The target was a von Hippel-Lindau disease tumour suppressor beta domain-containing protein from Pseudomonadaceae.

Target sequence: MKRAWCLALLMLASHPLLAATLHEAETKNLAYSISGEQTTVITFINHSRATRKLYWLNYEGQRVLYKELRAGQRQRFDTYLTHPWLVTDADDNALTIYYPDSEARVVELR

Starting minibinder sequence: MKLVKYKVEAAGKTMEFSIDPNDENSEETIQQMKELFKFLFPLFKKKYPNSSDSELTEKIGSVIRGALDAAKEGADYTSGPDGQLKVDIKQIQ

All structures and effects on binding were computed rather than measured, and are at best informed guesses.

## Trial 1: T78W and K86M

The starting design served as the first template. Its strand residue T78 contacted target Y66 and F77 and hydrogen-bonded to Q75, while its loop residue K86 also lay against Y66. With T78W and K86M, it was predicted to bind far worse. Tryptophan reached target W85 but lost the Q75 bond, and methionine only grazed Y66, suggesting that added hydrophobic bulk could not replace the original contacts.

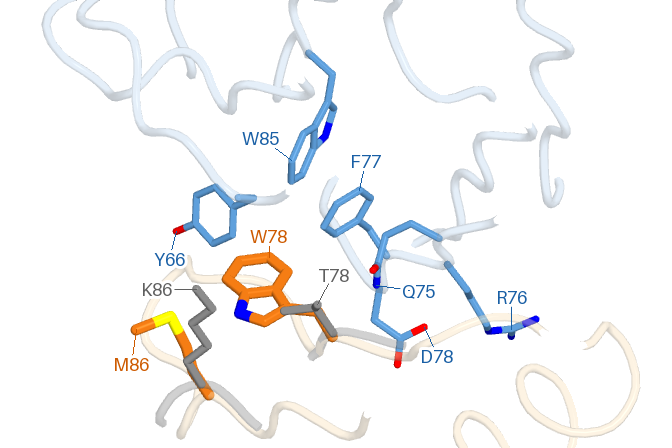
T78W and K86M near target Y66, Q75, F77 and W85, with old side chains gray, new ones orange and target residues blue. Here and below, any dashes link polar atoms that lie close in one sampled model; only those that persist from model to model count as bonds in the text.

## Trial 2: Y77K and G80N

Y77K replaced a strand tyrosine that touched target R76 and hydrogen-bonded to D78, and G80N a loop glycine whose backbone bonded to the same aspartate. The pair was computed to be strongly unfavorable. No reliable binding arrangement emerged, possibly because lysine faced the like charge of R76.

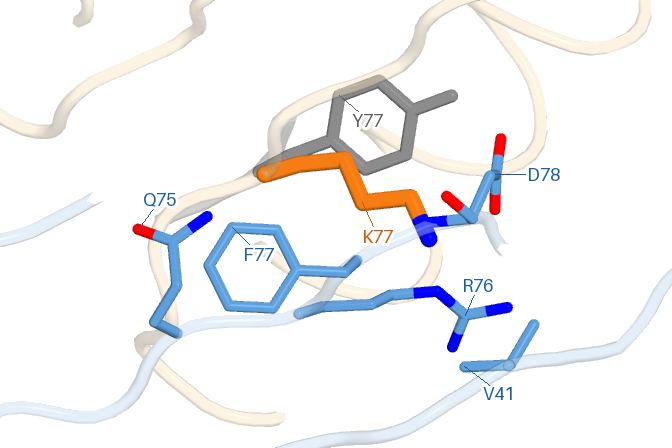
Y77K, overlaid on the template's pose, beside target R76 and D78.

## Trial 3: E73D and D76Y

Binder helix residue E73 made a backbone hydrogen bond with target R74, and binder strand residue D76 formed a salt bridge with target K67. E73D with D76Y was predicted to bind much worse. Tyrosine kept the backbone pairing and bonded to target Q73, but the salt bridge and the helix's bond disappeared. Either loss could have been responsible.

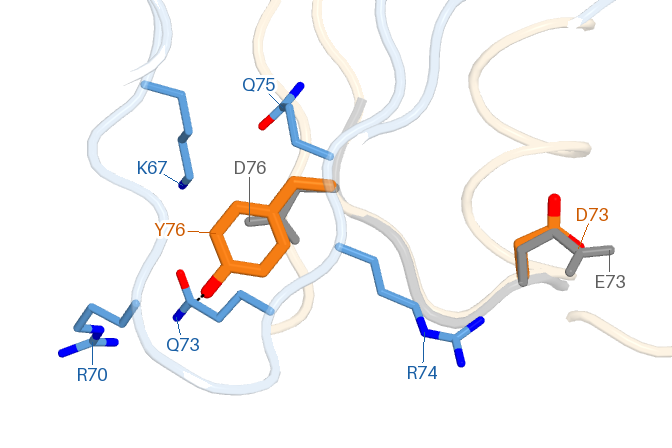
D76Y and E73D with target K67, Q73 and R74.

## Trial 4: P81Q and Q84E

P81Q and Q84E altered a binder loop, where proline rested on target W56, Y66 and T79 and glutamine hydrogen-bonded to target Y80. The mutations were computed to be favorable and entered the template. Q81 added hydrogen bonds to target T79 and H83, while E84 kept its bond and settled against Y80. The loop probably suited the polar groups of this aromatic patch better.

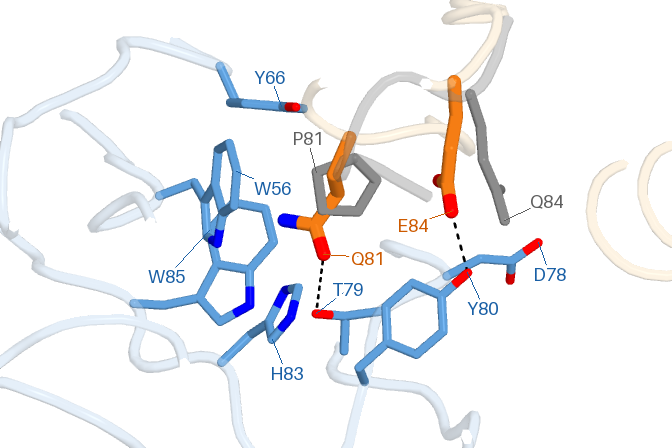
P81Q and Q84E with target W56, T79, Y80 and H83.

## Trial 5: E73P and D76N

E73P changed the helix residue bonded to target R74, and D76N neutralized the partner of target K67. Predicted binding was far worse, and the binder's placement became uncertain. Proline may have distorted the helix, and asparagine cannot form a salt bridge.

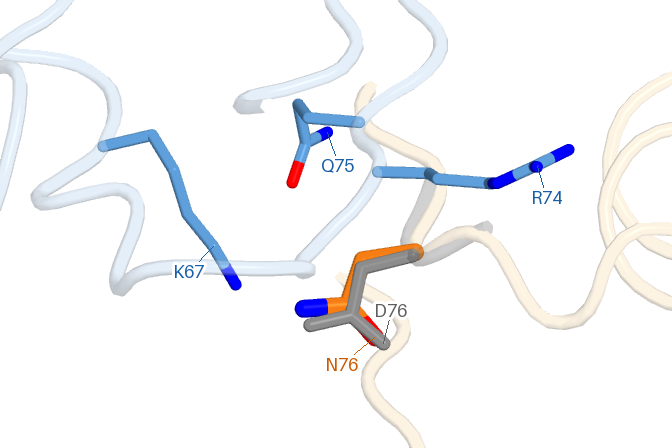
D76N, overlaid on the template's pose, near target K67.

## Trial 6: Y77I and S79Y

Y77I and S79Y replaced strand residues that both touched target D78, the first also lying against R76. This variant was predicted to bind far worse. I77 retained only R76, Y79 gained no new partner, and binder A70 and A75 each lost a contact. Removing the ring at position 77 may have loosened the surrounding fit.

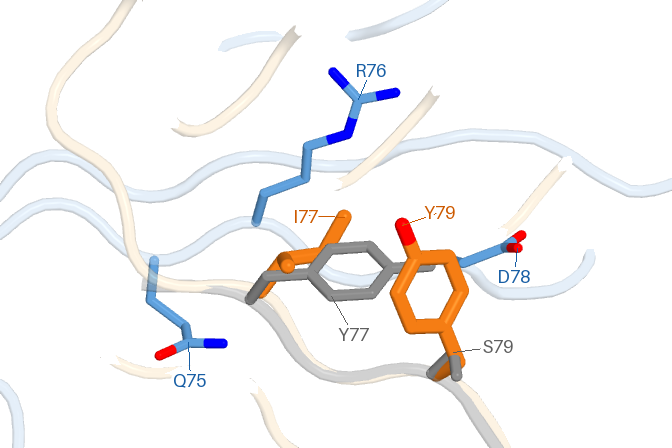
Y77I and S79Y beside target R76 and D78.

## Trial 7: A75R and D82H

In the binder's loops, A75 sat against target R74 and Q75, and D82 against target W56. Together, A75R and D82H were computed to be highly unfavorable. The complex was too uncertain to interpret, although an arginine beside R74 could have caused crowding and repulsion.

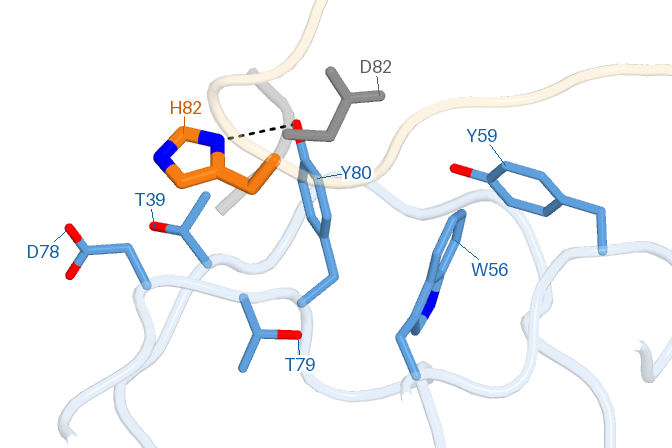
D82H near target W56 and Y59.

## Trial 8: D69E and K86R

D69E lengthened a helix residue salt-bridged to target R76, and K86R replaced the lysine resting on target Y66. The design was predicted to bind better and became the template. E69 still touched R76 without the salt bridge, whereas R86 added a hydrogen bond to the backbone of Y66. Arginine's ability to bond while lying against a ring plausibly helped, though neither mutation was tested alone.

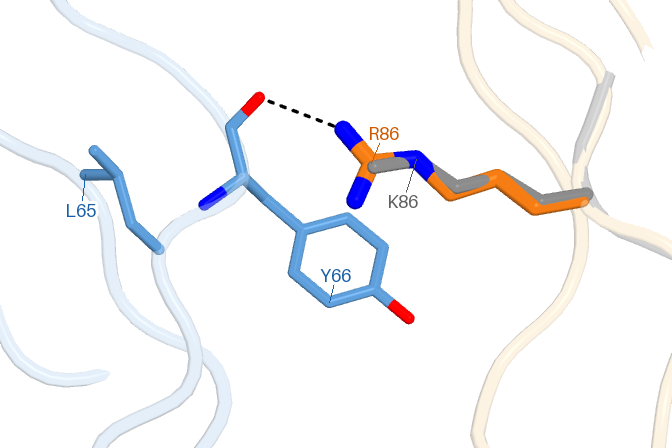
K86R beside target L65 and Y66.

## Trial 9: Y77F and Q81L

Y77F removed the hydroxyl from the tyrosine bonded to target D78, and Q81L replaced the glutamine bonded to target D78, T79 and H83. Predicted binding was essentially unchanged, and the template was retained. F77 still touched R76 and D78, binder S79 gained a bond to D78, and L81 nestled among target W56, Y66, Y80, H83 and W85. Hydrophobic contact may have offset the lost hydrogen bonds.

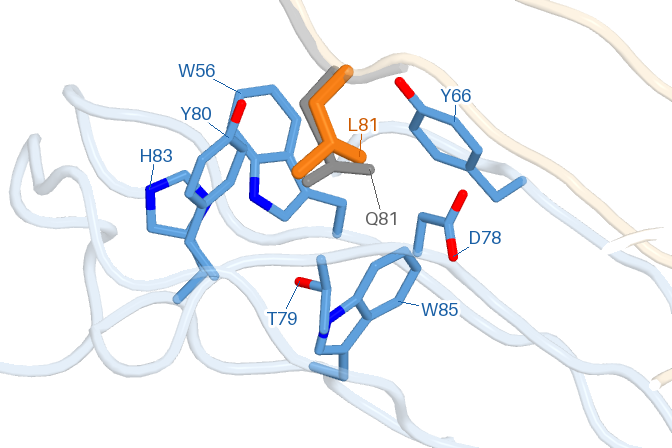
Q81L among target W56, Y66, Y80, H83 and W85.

## Trial 10: Y77F and S79Y

Y77F was next combined with S79Y, at the strand positions facing target R76 and D78. This pairing was computed to be unfavorable. Both rings touched D78, but neither hydrogen-bonded to it. Comparison with trial 9 suggested that serine could supply a bond that the bulkier tyrosine could not, although that variant also carried Q81L.

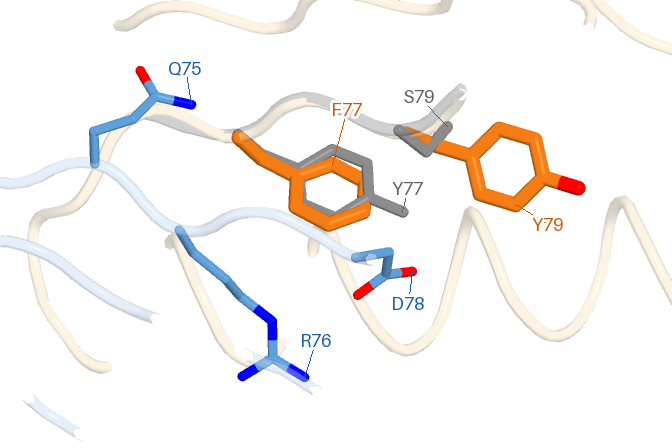
Y77F and S79Y with target R76 and D78.

## Trial 11: G61K and K90D

G61K, in a helix, and K90D, in a strand, altered binder residues that had no consistent contact with the target. The result was predicted to bind better, and both mutations were carried forward. K61 stayed out of the interface, while D90 formed a salt bridge with target K67, making it the likelier, though unproven, contributor.

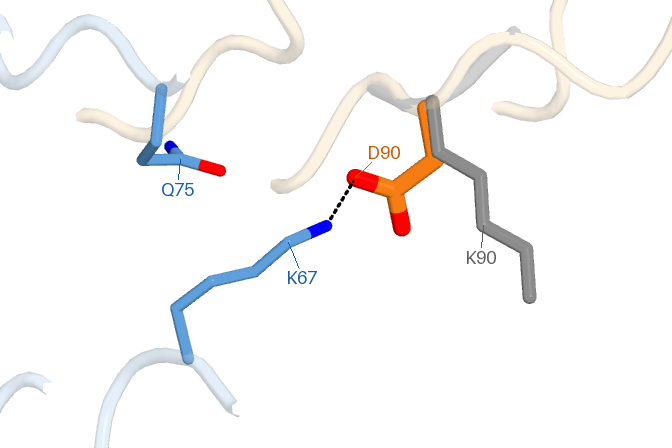
K90D near target K67 and Q75.

## Trial 12: E69Y and Y77A

E69Y and Y77A changed two residues lying against target R76, the second also bonded to target D78. They were computed to be strongly unfavorable, leaving no dependable model of the complex. Alanine probably left much of R76 uncovered, and the larger helix residue may have fitted poorly.

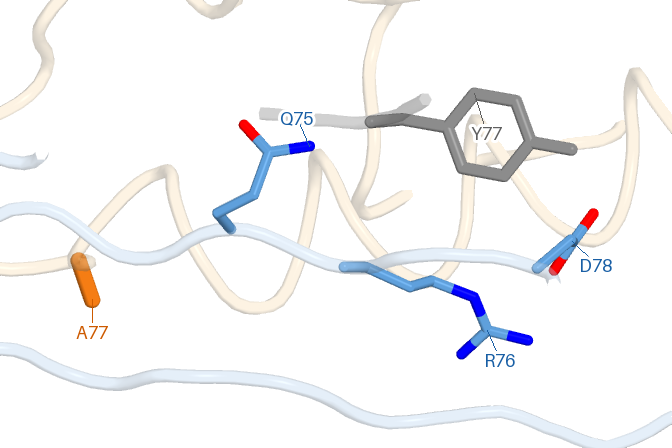
Y77A, overlaid on the template's pose, beside target R76 and D78.

## Trial 13: E73Y and T78N

Binder E73 bonded to target R74, and binder T78 to target Q75 while touching Y66 and F77. With E73Y and T78N, the design was predicted to bind far worse. Its contacts could not be reliably assigned, but asparagine lacks threonine's methyl group and preference for strands, which may have mattered.

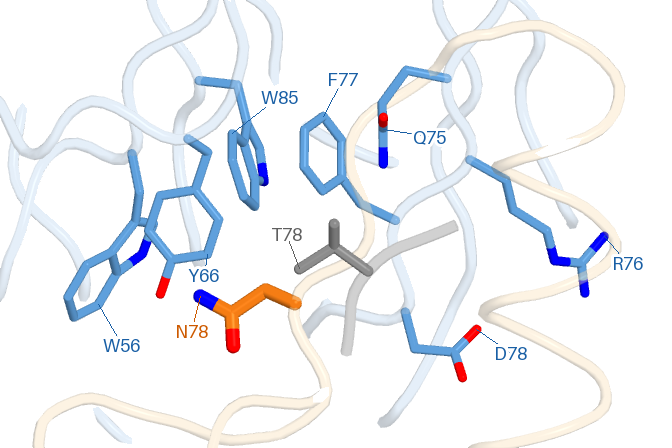
T78N, overlaid on the template's pose, near target Y66, Q75 and F77.

## Trial 14: E73D and T78H

E73D and T78H replaced the same partners of target R74 and Q75. The combination was computed to be unfavorable. Both kept their backbone bonds, but H78 lost the bond to Q75, and binder E69, S79 and G80 lost contacts. As with tryptophan, a ring at position 78 seemed a poor substitute for compact threonine.

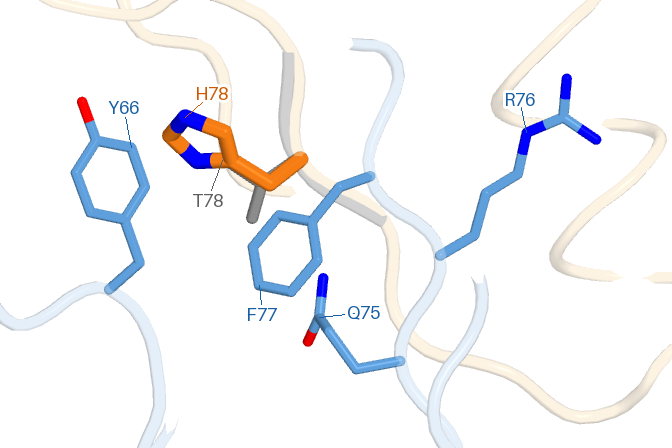
T78H with target Y66, Q75 and F77.

## Trial 15: E69Y and A70Q

E69Y and A70Q enlarged adjacent helix residues that rested on target R76. The variant was predicted to bind much worse. Q70 maintained contact, but Y69 only brushed R76, and binder A75 parted from target Q75. The extra bulk may have kept the helix from sitting closely.

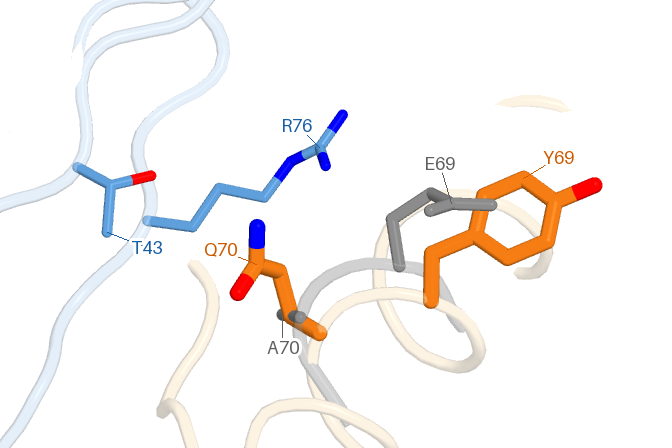
E69Y and A70Q near target T43 and R76.

## Trial 16: E84K and R86K

E84K reversed the charge of the loop residue bonded to target Y80, and R86K replaced the arginine bonded to the backbone of target Y66. Binding was predicted to be worse. Both hydrogen bonds vanished, which apparently outweighed a new salt bridge between binder E73 and target R76.

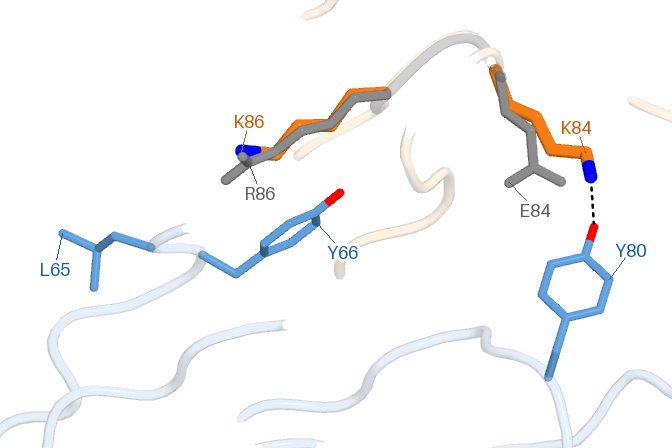
R86K and E84K with target Y66 and Y80.

## Trial 17: Q81K and R86S

Q81K replaced the glutamine bonded to target D78, T79 and H83, and R86S shortened the residue lying on target Y66. These mutations were computed to be highly unfavorable. K81 touched only target Y80, and S86 made no lasting contact. Lysine probably could not reproduce the amide's bonding, and serine appeared too short.

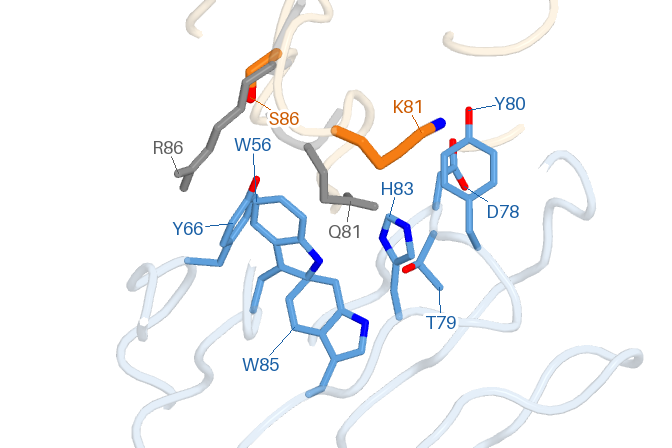
Q81K and R86S near target Y66, T79, Y80 and H83.

## The final design and the target's preferences

The best design came from trial 11. It carried G61K, D69E, P81Q, Q84E, K86R and K90D, and was predicted to bind far better than the starting design.

Final sequence: MKLVKYKVEAAGKTMEFSIDPNDENSEETIQQMKELFKFLFPLFKKKYPNSSDSELTEKIKSVIRGALEAAKEGADYTSGQDGELRVDIDQIQ

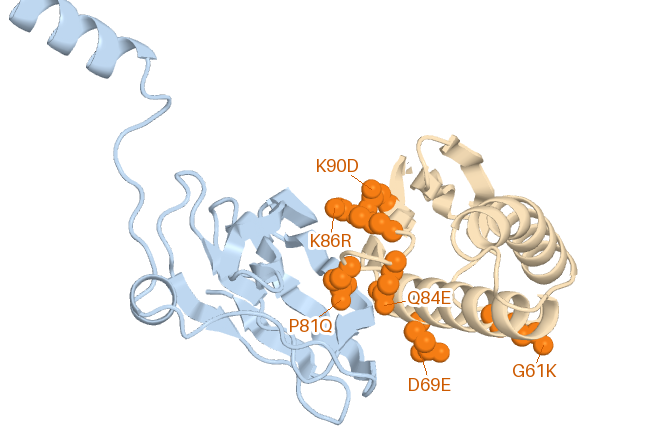
The final complex, with the target pale blue, the binder pale orange and the mutated side chains as orange spheres.

The predictions favored a binder strand paired, backbone to backbone, with target R74, R76 and D78. Along it, they preferred an aspartate at position 76 for target K67, an aromatic ring at 77 against target R76, a threonine at 78 for target Y66, Q75 and F77, and a small serine at 79.

The predicted gains came from around this strand, although paired mutations left individual contributions uncertain. Favored binder residues were glutamine at 81 for target T79 and H83 (with leucine apparently tolerated), glutamate at 84 for target Y80, arginine at 86 for target Y66 and aspartate at 90 for target K67. The predictions argued against bulky replacements at binder positions 69, 70, 75, 78 and 79, lysine at 77, 81 or 84, replacing E73, and removing the charge at 76.